# Editing a minibinder against SKA complex subunit 1

Target, SKA complex subunit 1: MRGRLTLAQINTTLQALHAAAASKYKILHQNPKSMPTAVCSLYHRFQEEETKETKGEIFVVEADLKEFTQLKMDKRFHTILNVLRHCQRVREVRGGRLVRYVLC

Starting minibinder: MSKRVKRLLRKFARRYGHISERILERRFRRLARYFKENGLGDSEEDLEEIAKIFIALFPPKNQ

The two are predicted to dock like this:
């Protein structure tokens, strides 16, 4: 089969994005004083990545996808992101050499 | 855009209630252009499938 794009493939990626966000924000809602050192490092990175444009939004970056998912950041992934953007499920917010994927 | 795709989008716009048919058609045309430019399909059968994917991916209207 040629590399046709299916709804199932798109939903799998969308679900992985939401799962990564859930993992990130679970950490952000914890008390950093009670965290192992590795988790505390993630907590501080998540806080540093927040901007005025993303305040009040749920977002992930590529490092979060690498940390919490098995997604590859390849051509198919970026194609799926573009479809999700056209369908109002994802916005891209760029700043500070970082791309933030805001989940809608 | 074919009559079948227009009918699908109009039916969805009425059911969804938070986007006009005109805006929905504009967004669909952008998606369809993206598919064509990237070799993902541009036949009438492809456009109907793209429209069904497009509609299915809209967020729940009360979320």
């Amino acid at each position: 089969m040629r590399g046709r794009l299916t709804l199932a493939q798109i939903n799998t990626t969308l679900q992985a994005l939401h799962a990564a966000a859930a993992s990130k924000y679970k950490i952000l809602h914890q008390n950093p004083k009670s965290m192992p050192t590795a988790v505390c490092s993630l907590y501080h990175r998540f806080q540093e990545e927040e901007t005025k444009e993303t305040k009040g939004e749920i977002f992930v970056v590529e490092a979060d996808l690498k940390e919490f998912t098995q997604l590859k950041m390849d051509k198919r992934f970026h194609t799926i992101l573009n479809v999700l953007r056209h369908c109002q499920r994802v916005r891209e917010v760029r700043g500070g050499r970082l791309v933030r994927y805001v989940l809608c | 855009m074919s009559k079948r795709v227009k009918r699908l989008l109009r039916k969805f716009a009425r059911r969804y209630g938070h986007i006009s048919e005109r805006i929905l058609e504009r967004r669909f045309r952008r998606l369809a252009r993206y598919f064509k430019e990237n070799g993902l399909g541009d036949s009438e059968e492809d456009l109907e499938e793209i429209a069904k994917i497009f509609i299915a991916l809209f967020p729940p209207k009360n979320q």

All structures and binding outcomes described here came from computation, not experiment.

## Ile53 to Val and Leu57 to Arg

The starting binder served as the template. In its third helix, Ile53 rested on the target's Leu7, while Leu57 packed against Leu7, Ile10 and Cys87 and made a backbone hydrogen bond to Arg89.

Changing them to Val and Arg produced a large predicted loss, with no reliable binding pose. A charge among nonpolar side chains was the likelier cause, although the shorter Val may have contributed.

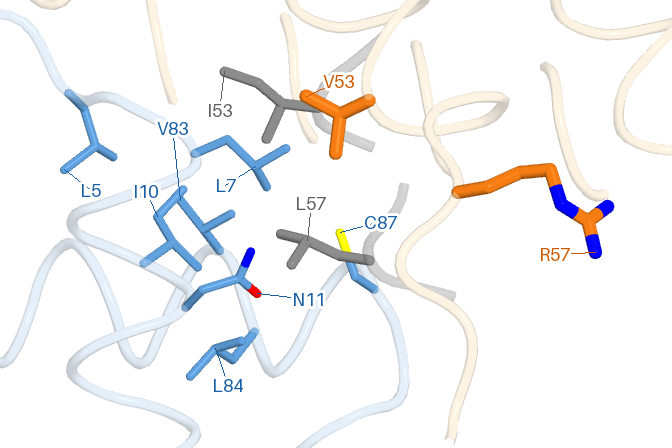
Leu57 to Arg and Ile53 to Val, overlaid on the template's pose near Leu7, Ile10 and Cys87, with old side chains gray, new ones orange and target residues blue. The close-ups each come from a single predicted structure, whose polar contacts are dashed; the text counts only contacts that most of the models share.

## Phe58 to Val

Phe58, in the third helix, lay against the target's Gln88. With Val there, the design scored above the starting binder and became the template.

Val58 only grazed the target's Cys87. Elsewhere, the binder's Phe35 picked up the target's Leu5, and its Phe54 lost contact with Cys87. Removing the bulky ring may have let the helices settle differently.

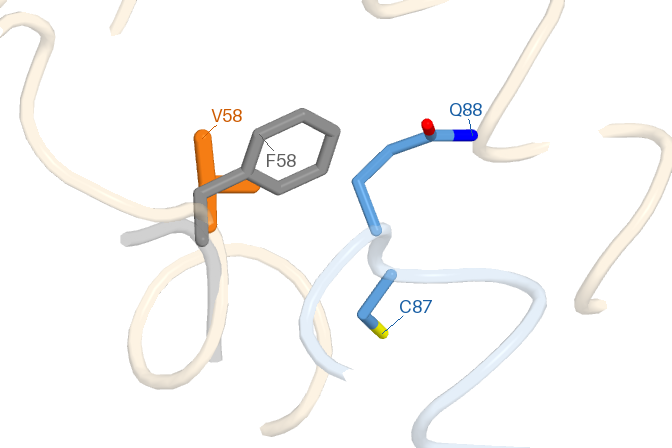
Phe58 to Val, with the target's Cys87 and Gln88.

## Leu31 to Met

Leu31, in the second helix, packed against the target's Val83 and His86. The Met design was predicted to bind far more weakly and had no dependable pose. Since Met is also nonpolar, the site probably required something of leucine's compact, branched shape.

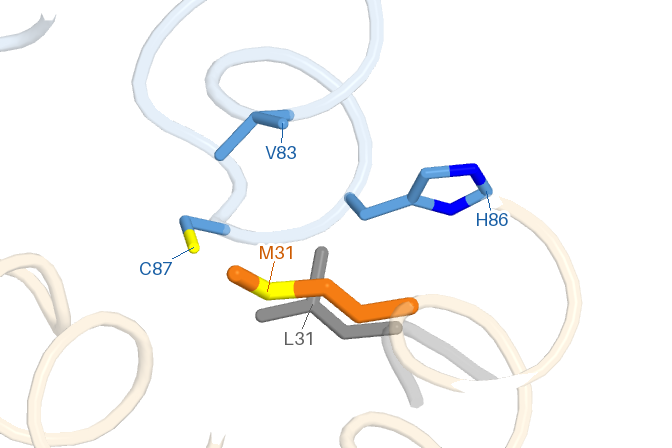
Leu31 to Met, with the target's Val83, His86 and Cys87.

## Gln63 to Asn

The binder's last residue, Gln63, had no lasting contact with the target. Shortening it to Asn left predicted binding about the same, and the edit was not kept. Asn63 merely brushed the target's Cys104, suggesting that this loose end contributed little.

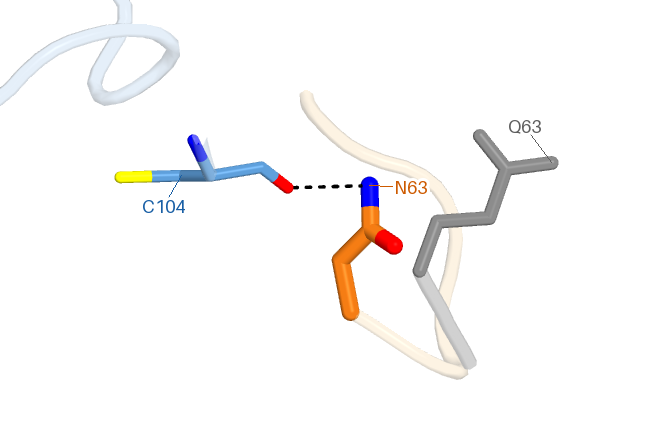
Gln63 to Asn, with the target's Cys104.

## Leu31 to Phe, Glu49 to Lys and Ile53 to Leu

Leu31 met the target's Val83 and His86, and Ile53 met its Leu7 and Ile10. Glu49, in the third helix, had formed a salt bridge with the target's Arg4 at the start but had no steady partner in this template.

Together, the edits scored far below the template, and no convincing pose emerged. Phe and Leu may have fitted poorly, or Lys may have repelled Arg4; their effects could not be separated.

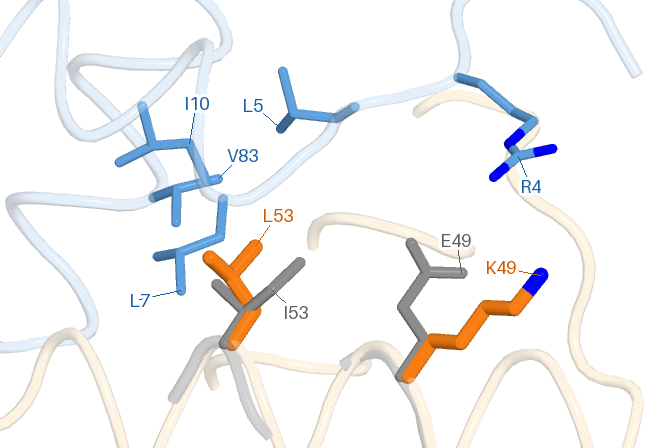
Ile53 to Leu and Glu49 to Lys, overlaid on the template's pose near the target's Arg4, Leu7 and Ile10.

## Arg27 to Lys

Arg27, in the second helix, leaned on the target's Gln88. The Lys design scored level with the template and was set aside.

Lys27 barely reached Gln88, while the binder's Val58 packed onto the target's Cys87. Arginine's particular head group appeared dispensable.

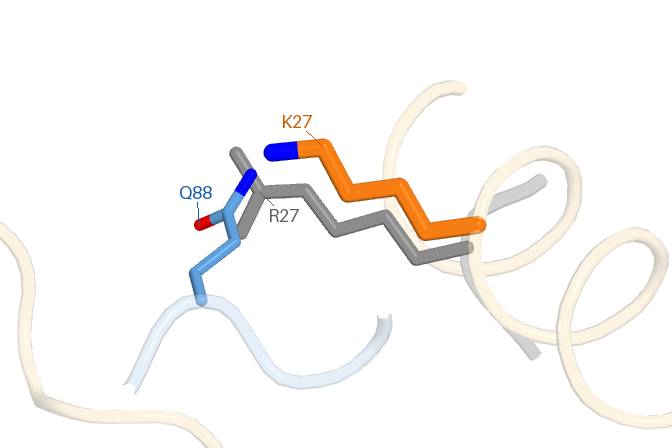
Arg27 to Lys, with the target's Gln88.

## Ile53 to Arg

Ile53 covered the target's Leu7 and Ile10. With Arg in its place, the design was expected to be a much weaker binder, and it found no reliable pose. These hydrocarbon side chains offer nothing to offset a charge, which probably explained the result.

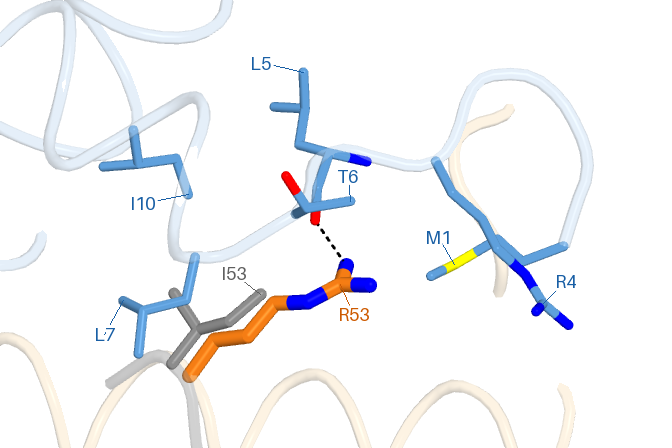
Ile53 to Arg, with target residues including Arg4, Leu7 and Ile10.

## Arg30 to His, Leu31 to Tyr and Gly39 to Tyr

In the second helix, Arg30 skimmed the target's His86, and Leu31 sat on Val83 and His86. Gly39, in a binder loop, had no regular target contact.

The predicted loss was large, and the pose became uncertain. Tyr31 may have crowded the interface, but replacing a flexible glycine could also have strained the loop.

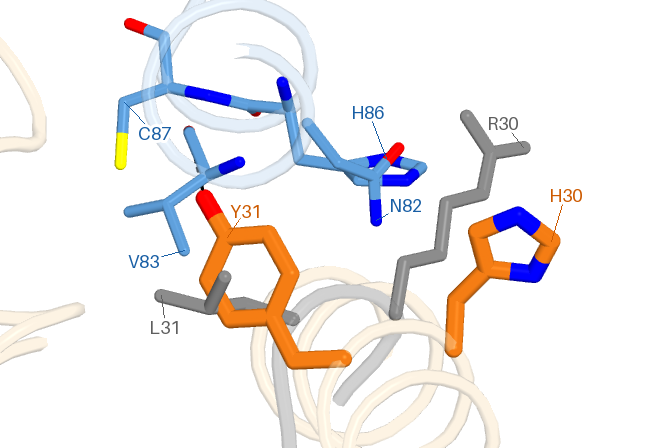
Leu31 to Tyr and Arg30 to His, with the target's Asn82, Val83, His86 and Cys87.

## Leu31 to Gln and Pro59 to Glu

Leu31 contacted the target's Val83 and His86, while Pro59, late in the third helix, touched its Gln88 and Arg89.

This design scored far below the template, without a credible pose. A polar amide would be a poor partner for Val83, though a contribution from Glu59 could not be excluded.

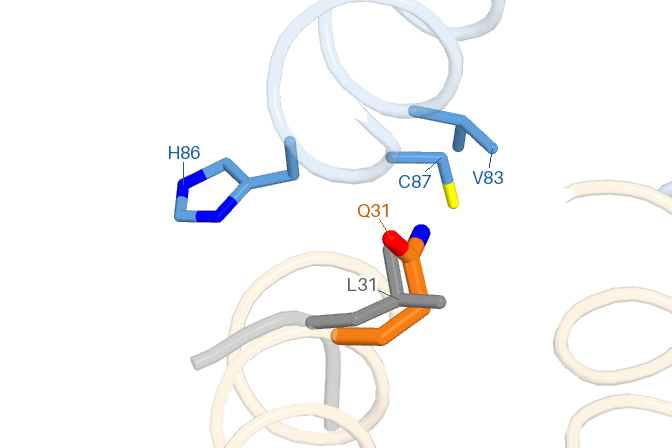
Leu31 to Gln, with the target's Val83, His86 and Cys87.

## Tyr34 to Ser and Leu57 to Tyr

Tyr34, in the second helix, hydrogen-bonded to the target's Asn82 and packed along Asn82, Val83 and His86. Leu57 nestled among the target's Leu7, Ile10, Leu84 and Cys87.

The pair was predicted to bind far more weakly, and no pose could be trusted. Ser removed a broad packing surface, while Tyr57 may have overfilled a space suited to leucine.

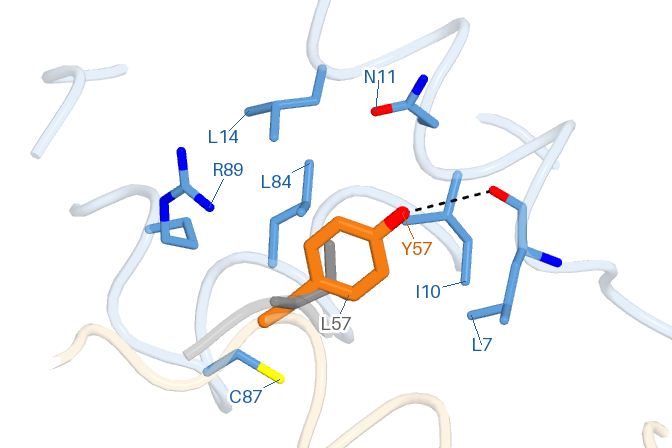
Leu57 to Tyr, with target residues including Leu7, Ile10, Leu84 and Cys87.

## Tyr34 to Thr, Leu40 to Val and Val58 to Leu

Tyr34 spanned the target's Asn82, Val83 and His86. The loop residue Leu40 lightly touched the target's Met1, Gly3 and Thr79, and Val58 grazed its Cys87.

A large predicted loss followed, with no settled pose. Losing the ring at 34 seemed the likeliest reason, because the other two residues had made only marginal contacts, but it was not tested alone.

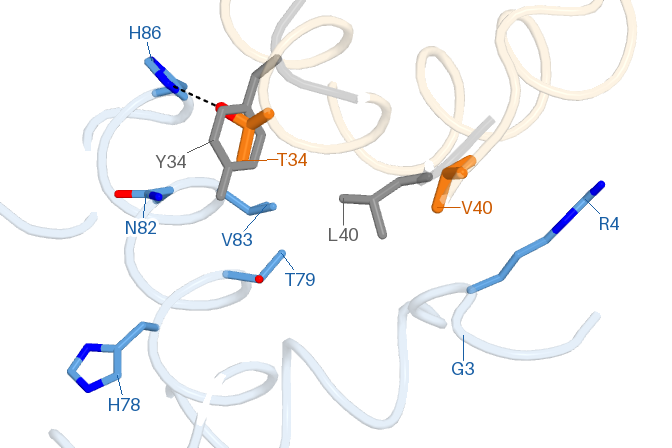
Tyr34 to Thr and Leu40 to Val, with target residues including Gly3, Thr79, Asn82 and His86.

## Tyr34 to Asn, Ile53 to Leu and Ala56 to Met

Tyr34 lay over the target's Asn82, Val83 and His86. In the third helix, Ile53 and Ala56 both touched the target's Leu7, and Ile53 also reached Ile10.

The design was expected to be a far weaker binder and lacked a reliable pose. Asn can form hydrogen bonds but probably could not replace the ring's packing. The edits beside Leu7 may also have disturbed the fit.

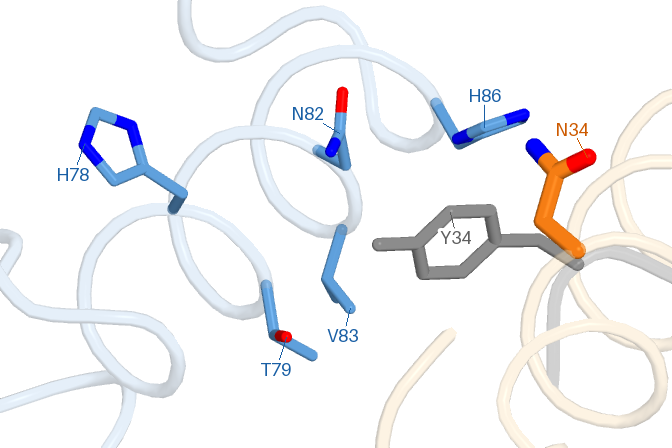
Tyr34 to Asn, overlaid on the template's pose near the target's Asn82, Val83 and His86.

## Leu57 to Ser

Leu57 bridged the target's Leu7 and Ile10 on one side and Leu84 and Cys87 on the other. Ser alone sent the score far below the template's, leaving no dependable pose.

Serine could in principle still make the backbone hydrogen bond to the target's Arg89, so the loss pointed to the missing nonpolar bulk.

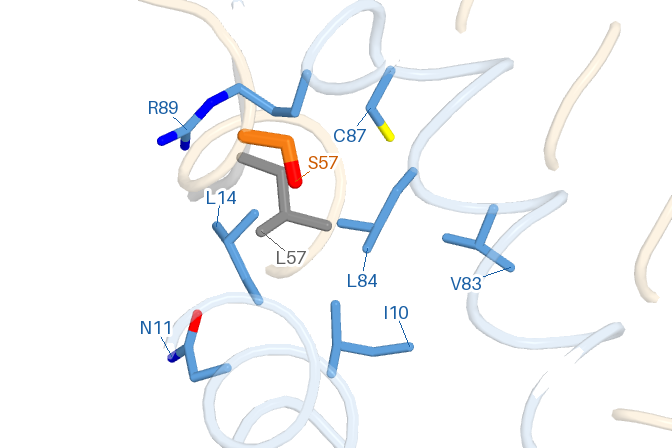
Leu57 to Ser, with target residues including Ile10, Leu84, Cys87 and Arg89.

## Leu31 to Glu, Tyr34 to Phe and Ile53 to Val

Leu31 and Tyr34 shared the target's Val83 and His86, with Tyr34 also bonding to Asn82. Ile53 packed against the target's Leu7 and Ile10.

Predicted binding was much weaker, and the pose was unresolved. A carboxylate against Val83 was the most obvious liability, so the result said little about Phe34 or Val53.

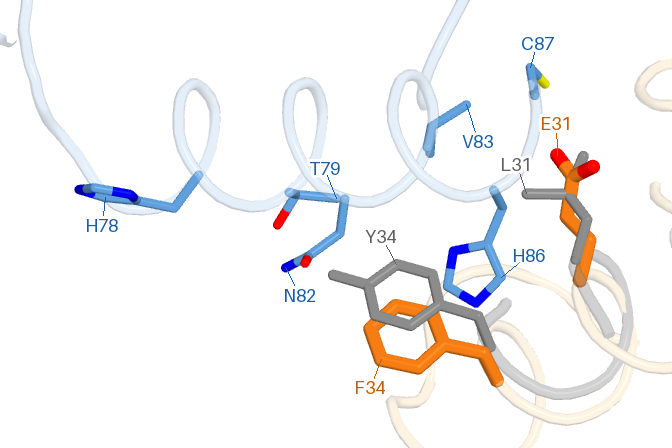
Tyr34 to Phe and Leu31 to Glu, overlaid on the template's pose near the target's Asn82, Val83 and His86.

## Arg27 to Met and Tyr34 to Phe

Arg27 rested on the target's Gln88, and Tyr34 both packed on the target and hydrogen-bonded to its Asn82. This design was predicted to bind more tightly and became the template.

Met27 kept the Gln88 contact. Phe34 gave up the hydrogen bond but covered the target's Thr79 as well as Asn82, Val83 and His86, and the binder's Val58 packed onto Cys87. The ring therefore seemed to matter more than its hydroxyl, although either edit could have supplied the gain.

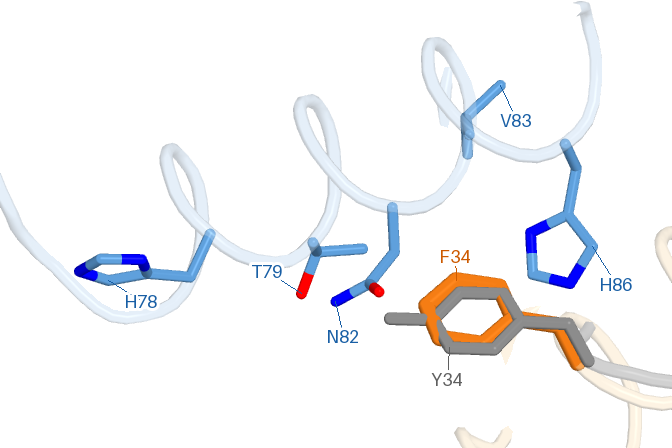
Tyr34 to Phe, with target residues including Thr79, Asn82, Val83 and His86.

## Leu31 to Ile

Leu31 still sat against the target's Val83 and His86. Its isomer Ile scored below the template and was not kept.

Ile31 touched the same residues, so the contacts did not explain the loss. Branching nearer the backbone may have suited the helix or the local fit less well.

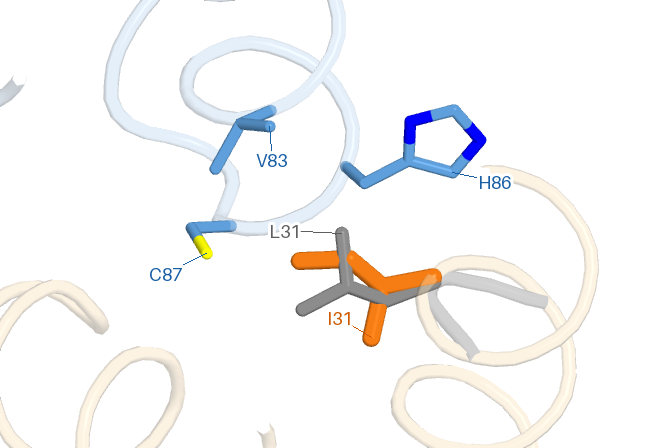
Leu31 to Ile, with the target's Val83, His86 and Cys87.

## Ile23 to Arg and Ala56 to Asn

Ile23, in the second helix, had no steady target contact, and Ala56 touched the target's Leu7. Predicted binding was essentially unchanged, so the template stayed.

Arg23 brushed the target's Gln88, and Asn56 maintained the Leu7 contact. Position 56 may have been exposed enough to accept a polar group.

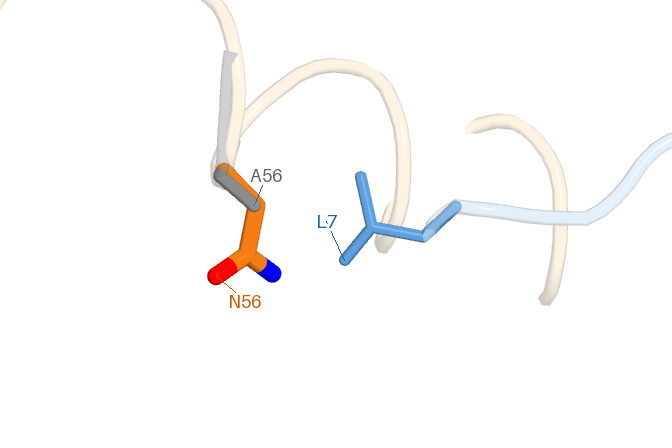
Ala56 to Asn, with the target's Leu7.

## Phe35 to Tyr, Pro59 to Ala and Pro60 to Gly

Phe35, in the second helix, packed on the target's Leu5 and Val83. Pro59 met the target's Gln88 and Arg89, while Pro60 had no lasting contact. The three edits brought a predicted gain and were kept.

Tyr35 held Val83 but lost Leu5, Ala59 no longer made steady contact, and Gly60 grazed Arg89. The binder's unedited Lys61 now hydrogen-bonded to Gln88 and packed against Gln88 and Arg89. Removing the rigid prolines may have freed the tail to reach them, though no edit was isolated.

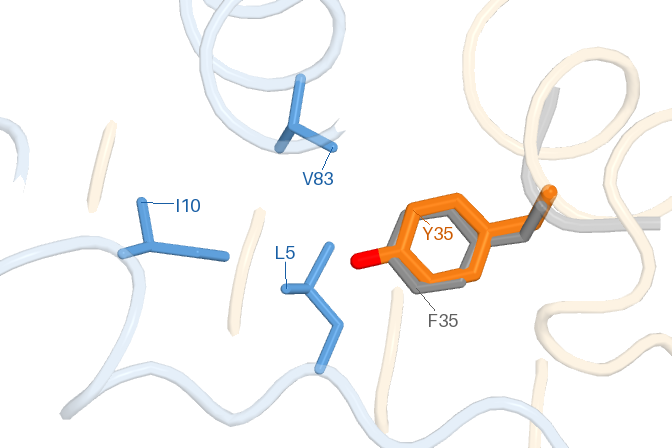
Phe35 to Tyr, with the target's Leu5, Ile10 and Val83.

## The final design

That design was the best overall, scoring far above the start with a confidently predicted interface. It carried Arg27 to Met, Tyr34 to Phe, Phe35 to Tyr, Phe58 to Val, Pro59 to Ala and Pro60 to Gly.

Final sequence: MSKRVKRLLRKFARRYGHISERILERMFRRLARFYKENGLGDSEEDLEEIAKIFIALVAGKNQ

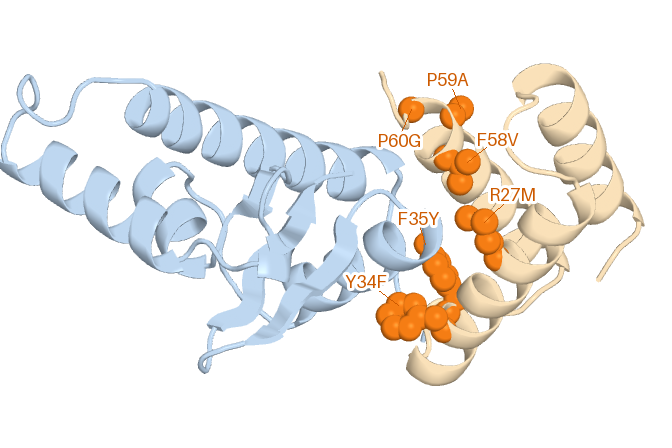
The final complex, with the target pale blue, the binder pale orange and side chains that differ from the start as orange spheres.

## What the target wants

The predictions favored nonpolar side chains of closely matched shape at the center of the interface. These were the binder's Leu31 against the target's Val83 and His86, Ile53 against Leu7, and Leu57 among Leu7, Ile10, Leu84 and Cys87. They also favored an aromatic ring at binder position 34, over the target's Thr79, Asn82, Val83 and His86, with no need for a hydroxyl.

At the binder's edges, they favored Val over Phe at 58 and, as parts of combined edits, Met27, Tyr35 and a proline-free tail that brought Lys61 to the target's Gln88 and Arg89. Binder positions 23, 56 and 63 tolerated the edits tried.

The clearest things to avoid were Arg at 53, Ser at 57 and even conservative replacements of Leu31. Small polar residues at 34 also looked unfavorable, although they were only tried alongside other edits.